# Design review: a nanobody against a Sarcina ATP cone domain-containing protein

The starting design was a 113-residue nanobody (VHH) directed at an ATP cone domain-containing protein from Sarcina, whose sequence here may represent a single domain. All structures and binding effects described were computed, and none was measured. Residues are numbered sequentially along each chain, without an antibody numbering scheme.

Target sequence: MQVRKRNGFIRNFKTIKIEHSIINSANDVGIFLTESDIKLLVHEILYMITKVHKDSLSRVISTYELKGMVYCALINEGFSEVAESYMDIAFRKYS

Starting nanobody: DVQLVESGGGLVQPGGSLRLSCAASESISRINALAWYRQGPGEQRELVAVIRSTRPNVYADSVKGRFTISRDNAKNMVYLLMSNLRPEDTAVYYCNRRGYNPWGQGTQVTVSS

A model of the two together, with the target as the first chain:
Amino acid sequence: MQVRKRNGFIRNFKTIKIEHSIINSANDVGIFLTESDIKLLVHEILYMITKVHKDSLSRVISTYELKGMVYCALINEGFSEVAESYMDIAFRKYS
Amino acid sequence: DVQLVESGGGLVQPGGSLRLSCAASESISRINALAWYRQGPGEQRELVAVIRSTRPNVYADSVKGRFTISRDNAKNMVYLLMSNLRPEDTAVYYCNRRGYNPWGQGTQVTVSS
Repeated sequence: MQVRKRNGFIRNFKTIKIEHSIINSANDVGIFLTESDIKLLVHEILYMITKVHKDSLSRVISTYELKGMVYCALINEGFSEVAESYMDIAFRKYS
Repeated sequence: DVQLVESGGGLVQPGGSLRLSCAASESISRINALAWYRQGPGEQRELVAVIRSTRPNVYADSVKGRFTISRDNAKNMVYLLMSNLRPEDTAVYYCNRRGYNPWGQGTQVTVSS
């Protein structure tokens, strides 16, 4: 699966980048994430991606779409303050 | 600002059962997820079970089929029913809003013959 960056370049999808973003957002609001918390969040994000793009040969998603899915996973898992921190960081570059 | 106080721990023999309780200082009805974590001697804190309002409960592989998380919003309580306890379940158990500070004091569970 690949991600279209805001500059138009396409890169391979890497869960480690998502993990780092989530951890950074959690640190900004003083929230501790266990290894299992992070694994569960990543699993929920991948689940959302597969639901949207299942059976599509085109597996390119925009960084906006990916960041929106990360936000929704954080909300659903009860990390609302982390989600708000993530949203502020993730989308301020596009305003 | 929600404080969570754990109780119900104790000494139990292998194969025994315990029910842990978590009393909240405020209403938990609007909290999307609540969790039990545990920390064994010399170990890092690990996730045990999560109760979520929009998705099924999640359990660590090591406790699946033996532990049940539940909540009573009217009483502002979260529970962890532990059955068929094993020595490796020995830990301090914490109730928490998925890593939010502050953590409670926890409740000690010791499984030993």

The binder sat across acidic helical surfaces and the neighbouring loops. In its CDR2, R52 formed salt bridges with target E44 and E77, R55 paired with target E44, and V58 rested on target L40. In CDR3, R98 bridged target D37 and E77, while N101 hydrogen-bonded to the backbone of target G30. From CDR1, N32 bonded to the backbone of target I75, and A33 lay against target E77. Framework Y37 met target T34 and D37, and framework L47 met target S36.

Each round was compared with the parent sequence, meaning the best design up to that point.

## Round 1: R to K at position 55

Binder R55, in CDR2, paired with target E44 and lay against target Y47. The binder with K here was predicted to be much weaker than the parent sequence, and the substitution was dropped.

The variant could not be placed reliably on the target. Lysine keeps the positive charge, so the site probably also needed arginine's longer reach or its flat guanidinium group, which can donate hydrogen bonds in several directions.

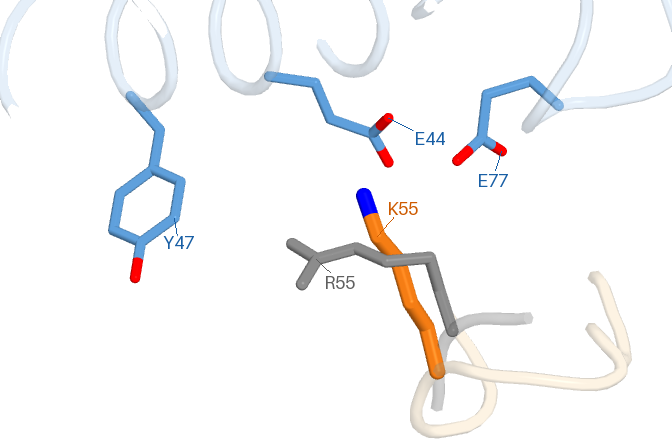
R to K at position 55 near target E44, Y47 and E77, with the old side chain in gray, the new one in orange and target residues in blue. Each close-up shows one of several predicted models, with close polar atoms joined by dashes; the text follows the consensus of the predictions, so the two can differ.

## Round 2: R to I at position 98

Binder R98, in CDR3, formed salt bridges with target D37 and E77 and leaned on target F79. With I in its place, the predicted hold on the target loosened, and the parent sequence stood.

No dependable binding mode emerged. Isoleucine could in principle suit a phenylalanine neighbour, but it likely left the acidic side chains without a partner.

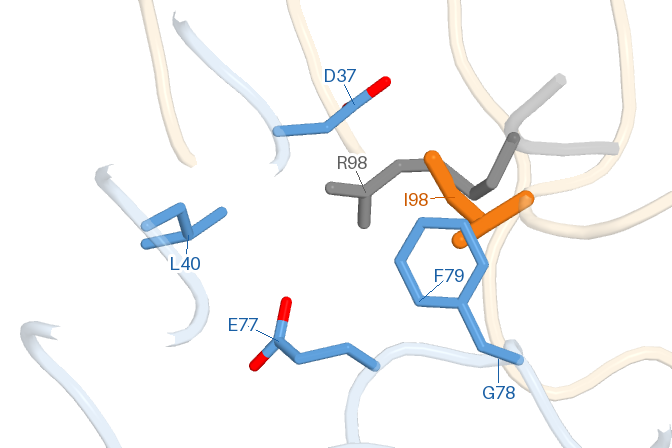
R to I at position 98, with the variant laid onto the earlier design's pose beside target D37, L40, E77, G78 and F79.

## Round 3: R to H at position 55 and G to Y at position 99

Binder R55 contacted target E44 and Y47, while G99 in CDR3 only grazed target I31. Together, the substitutions were expected to weaken the complex greatly, and neither was kept.

The variant's placement was uncertain. Histidine is shorter than arginine and mostly neutral, and tyrosine may have crowded the loop, but their effects could not be separated.

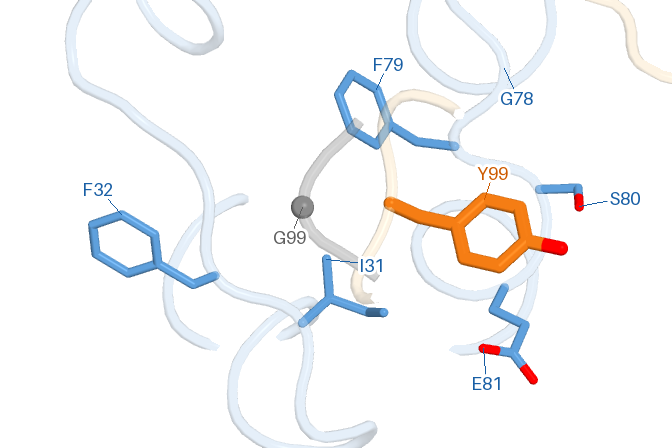
G to Y at position 99, shown with target I31, F32 and G78 through E81.

## Round 4: R to K at position 98

This round replaced binder R98, the partner of target D37, E77 and F79, with another cation. The substitution hurt predicted binding badly and was discarded.

Again there was no trustworthy pose. Charge alone appeared insufficient, perhaps because lysine's compact amino group cannot span separate carboxylates as readily as a guanidinium.

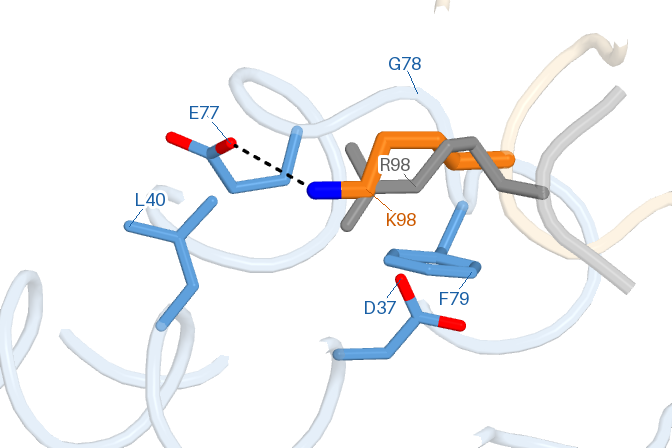
R to K at position 98, shown with target D37, L40, E77, G78 and F79.

## Round 5: R to Y at position 52 and Y to V at position 100

Binder R52, in CDR2, paired with target E44 and E77, and Y100 in CDR3 brushed target E81. Introducing both substitutions brought an improvement in predicted binding, and this variant became the parent sequence.

Y52 lay against target E77 and hydrogen-bonded to it, while V100 made only glancing contact with target I31 and E81. Binder R55 gained a salt bridge to target E77, and R98 settled against target G78. Removing one arginine may have let its neighbour engage the acids more fully, though neither substitution could be credited alone.

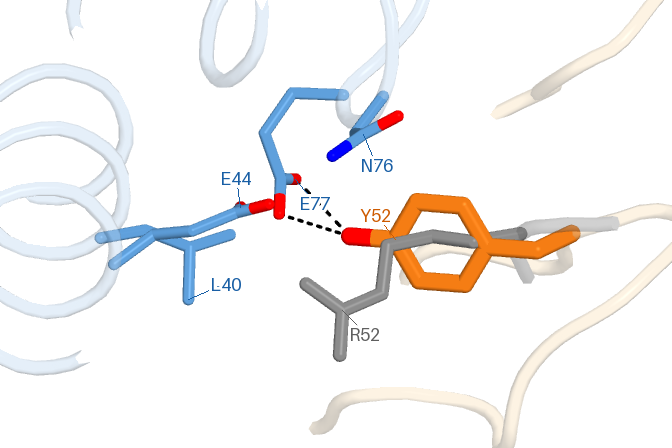
R to Y at position 52, shown with target L40, E44, N76 and E77.

## Round 6: R to G at position 55

Binder R55 now bridged target E44 and E77 and bonded to the backbone of target N76. The glycine variant was modelled as a weaker binder than the parent sequence, so R55 stayed.

G55 made no lasting contact with the target. Losing the side chain that linked these acids was the likely cause.

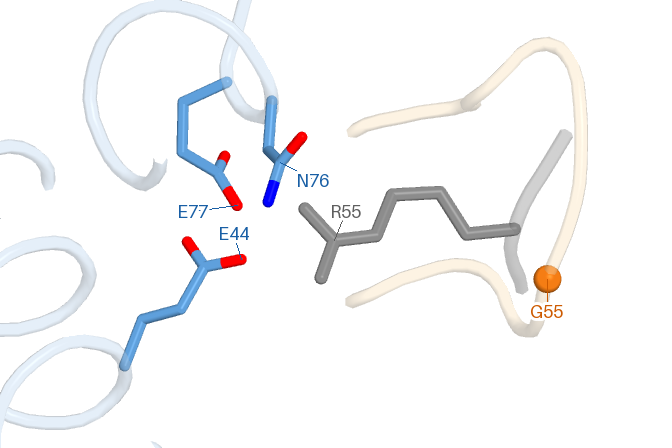
R to G at position 55, shown with target E44, N76 and E77.

## Round 7: R to V at position 98 and V to H at position 100

Binder R98 paired with target D37 and E77, bonded to the E77 backbone and rested on target G78 and F79. Binder V100 skimmed target I31 and E81. With both replaced, the computed hold loosened sharply, and the pair was set aside.

The complex had no well-defined arrangement. Given rounds 2 and 4, losing R98 was probably enough to explain this, leaving the effect of H100 unknown.

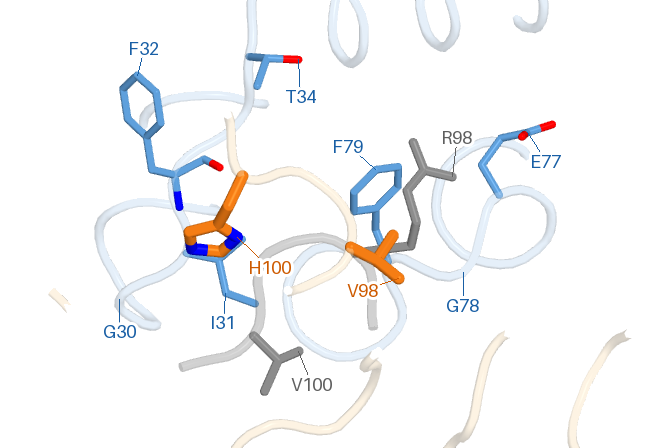
R to V at position 98 and V to H at position 100, shown with target G30, I31, F32, T34, E77, G78 and F79.

## Round 8: V to A at position 100

Binder V100 had only slight contact with target I31 and E81. Trimming it to A was expected to leave the complex about as strong, and the parent sequence was retained.

A100 had no consistent target partner, which suggested that valine had contributed little.

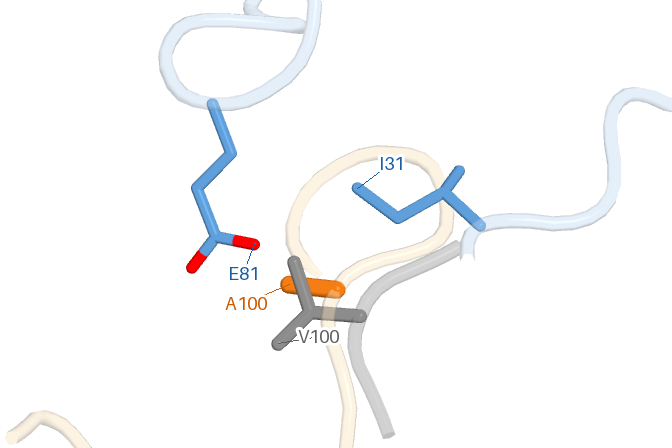
V to A at position 100, shown with target I31 and E81.

## Round 9: V to R at position 100

The same binder valine, at the fringe of target I31 and E81, was exchanged for a long, charged residue. This helped predicted binding, and R100 was carried forward.

R100 lay along target I31 and E81, hydrogen-bonded to target S80 and formed a salt bridge with E81. Its length and charge apparently let it engage polar groups that valine and alanine could not use.

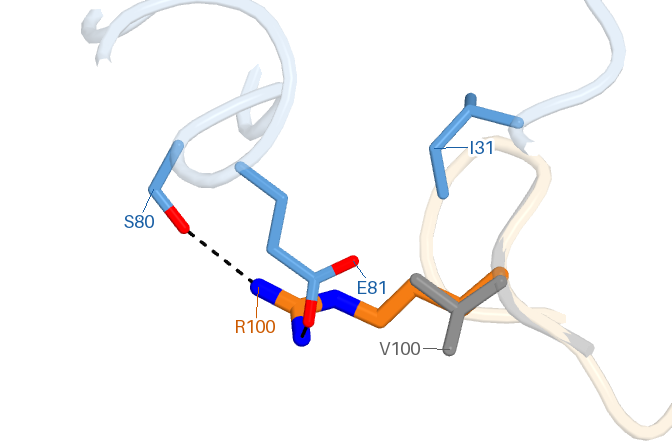
V to R at position 100, shown with target I31, S80 and E81.

## Round 10: Y to K at position 52

Binder Y52 rested on target E77 and hydrogen-bonded to it. Introducing K produced a decline in predicted binding, so the tyrosine remained.

K52 kept contact with target E77 and formed a salt bridge to it, but binder R55 lost its own bridge to that residue. The cations may have competed for one carboxylate, as R52 and R55 perhaps had in the starting design.

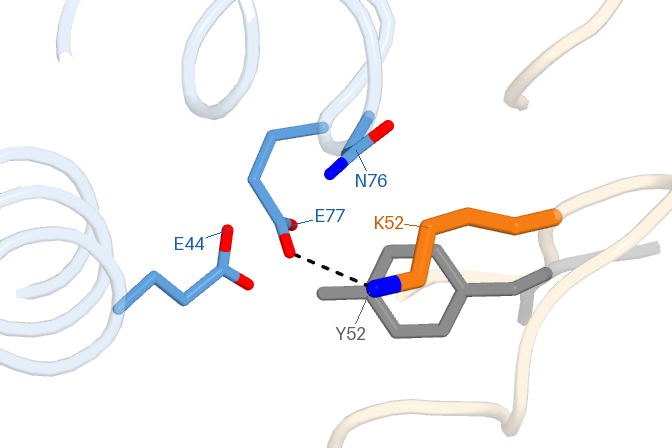
Y to K at position 52, shown with target E44, N76 and E77.

## Round 11: G to P at position 99

Binder G99 now shared a backbone-to-backbone hydrogen bond with target F32. The binder with P here was predicted to be far weaker than the parent sequence and was not pursued.

P99 only brushed target G78 and S80. Binder R98 lost its bond to the backbone of target E77, R100 came away from target I31, and L47 traded packing on target S36 for a backbone hydrogen bond. Proline lacks an amide hydrogen, but the wider damage probably came from its rigid ring reshaping the loop between the arginines.

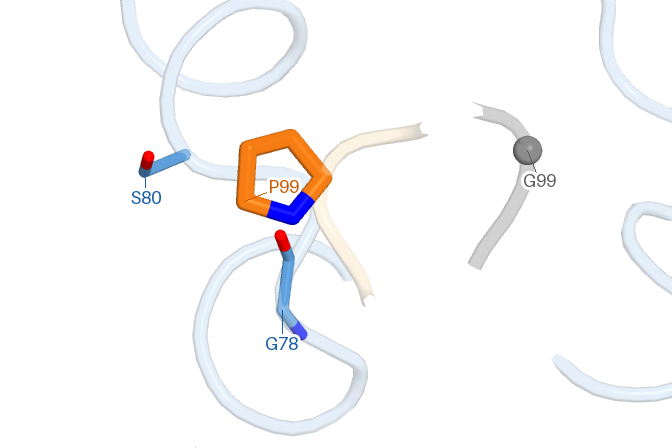
G to P at position 99, with the old binder laid onto the new pose beside target G78 and S80.

## Round 12: G to S at position 99

Binder G99, with its backbone bond to target F32, was next replaced by a small polar residue. With S, the predicted hold was essentially unchanged, and the parent sequence kept its glycine.

S99 grazed target I31 and E81, and the F32 bond was no longer seen, so it appeared dispensable. Binder R98 lost contact with target G78, and R100 exchanged its bond to target S80 for a backbone bond with target E81. Binder A33 settled on target E77, and L47 shifted as in round 11. These gains and losses may have roughly cancelled.

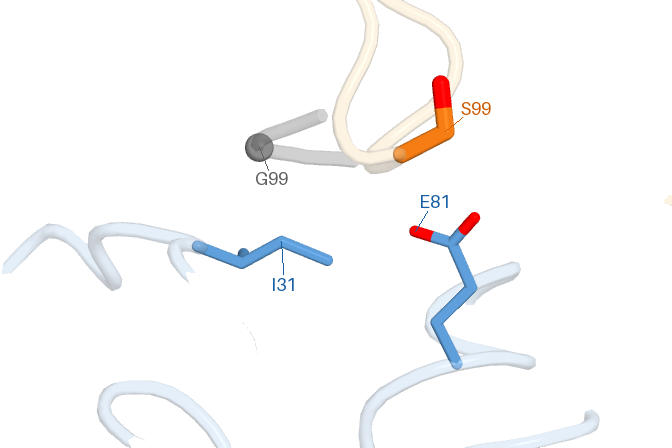
G to S at position 99, with the old binder laid onto the new pose beside target I31 and E81.

## Round 13: V to Y at position 58

Binder V58, in CDR2, sat against target L40. The tyrosine was expected to strengthen the complex, and it entered the parent sequence.

Y58 also rested on target L40, plausibly covering more of this hydrophobic helix residue with its ring. Elsewhere, binder R45 gained contact with target T34, L47 swapped packing on target S36 for a backbone hydrogen bond, and N101 lost its bond to target G30. A small repositioning of the binder may therefore have contributed.

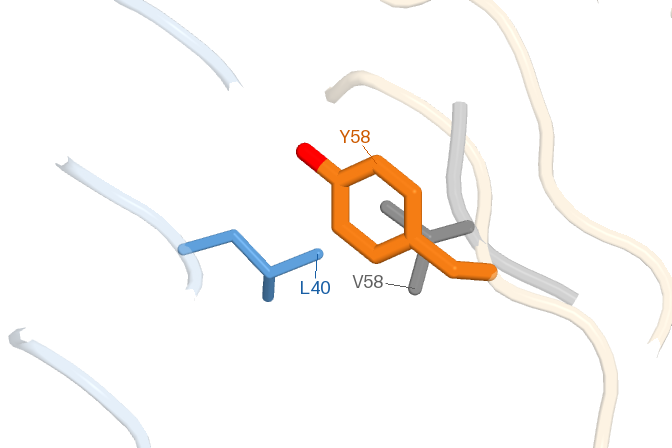
V to Y at position 58, shown with target L40.

## Round 14: R to Q at position 98

Binder R98 still bridged target D37 and E77, bonded to the E77 backbone and lay on target G78 and F79. Replacing it with neutral, polar Q hurt predicted binding severely, and the arginine was kept.

Q98 made only faint contact with target I31, G78 and F79. Binder R97 took over the links to target D37 and the E77 backbone, and A33 met target E77. However, binder R100 lost its hydrogen bonds to target G78 and S80, and R45 left target F32. The neighbouring arginine seemed unable to stand in without disturbing the rest of the interface.

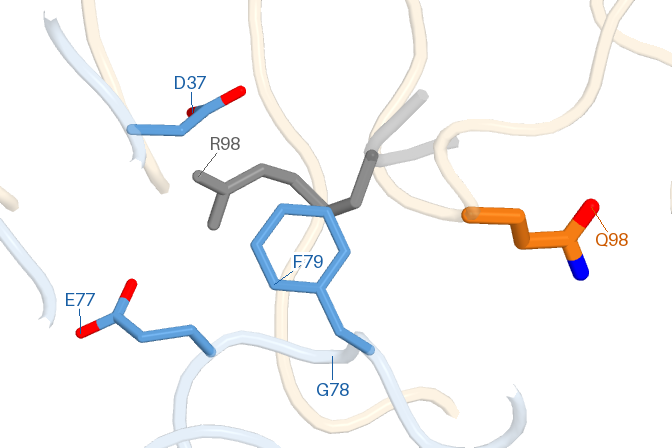
R to Q at position 98, shown with target D37, E77, G78 and F79.

## Round 15: R to G at position 55 and Y to S at position 58

Binder R55 paired with target E44 and E77, and Y58 covered target L40. Introducing both smaller residues led to a decline in computed binding, and neither was adopted.

Neither G55 nor S58 kept a stable target contact, and binder L47 lost its backbone bond to target S36. G55 had already been unfavorable in round 6, so the serine's share of the decline remained unclear.

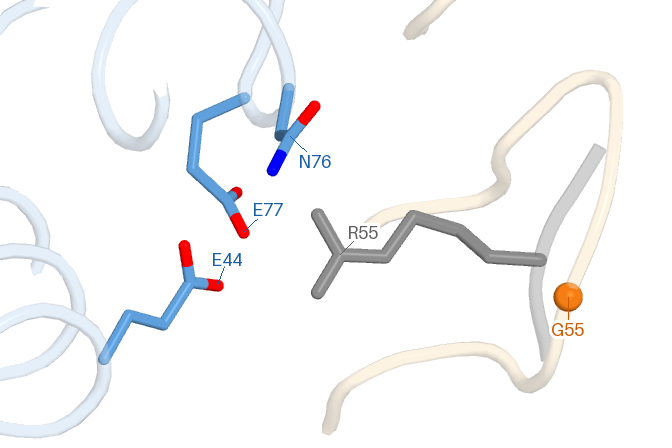
R to G at position 55, shown with target E44, N76 and E77.

## Round 16: Y to H at position 52

Binder Y52 lay against target E77 and hydrogen-bonded to it. The binder with H here was predicted to be comparable to the parent sequence, which was left as it was.

H52 preserved the packing on target E77 without the hydrogen bond. A largely uncharged ring thus appeared to matter more than the tyrosine hydroxyl.

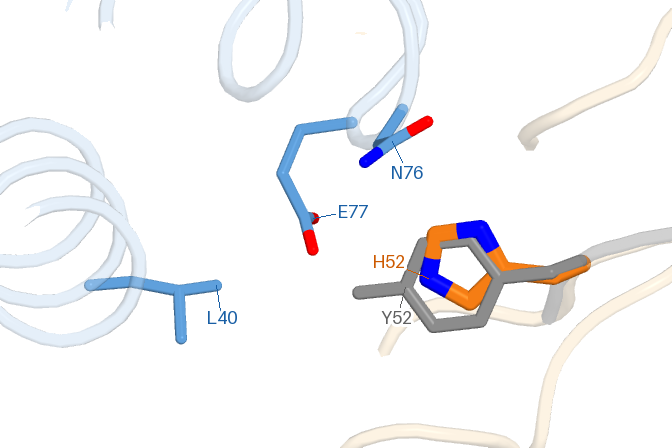
Y to H at position 52, shown with target L40, N76 and E77.

## The final design

The best design came from round 13 and carried R to Y at position 52, V to Y at position 58 and Y to R at position 100. It was predicted to bind far better than the starting design, with a confidently modelled interface.

Final nanobody: DVQLVESGGGLVQPGGSLRLSCAASESISRINALAWYRQGPGEQRELVAVIYSTRPNYYADSVKGRFTISRDNAKNMVYLLMSNLRPEDTAVYYCNRRGRNPWGQGTQVTVSS

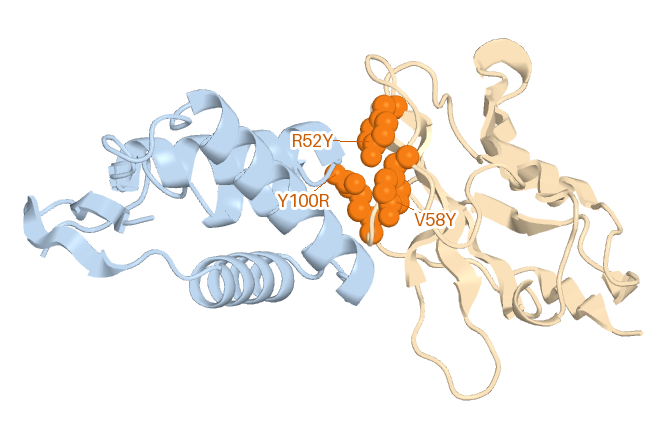
The whole final complex, with the target in pale blue, the binder in pale orange and side chains that differ from the start as orange spheres.

## What the target wants

The predictions favored arginines placed against the target's acidic helical residues: binder R98 between target D37 and E77, R55 between target E44 and E77, and R100 at target S80 and E81. Every variant lacking R55 or R98 was predicted to bind less well than its parent, even with lysine in their place.

Beside these charges, the predictions favored rings: tyrosine or histidine at binder position 52 against target E77, and tyrosine at position 58 over target L40. Position 99 accepted small, flexible glycine or serine. Framework Y37, R45, L47 and W103 completed the modelled interface along target F32, T34, S36 and D37, although they were never varied.

The predictions argued against replacing R55 or R98, putting proline at position 99, or adding a positive charge at position 52, where it may compete with R55 for target E77.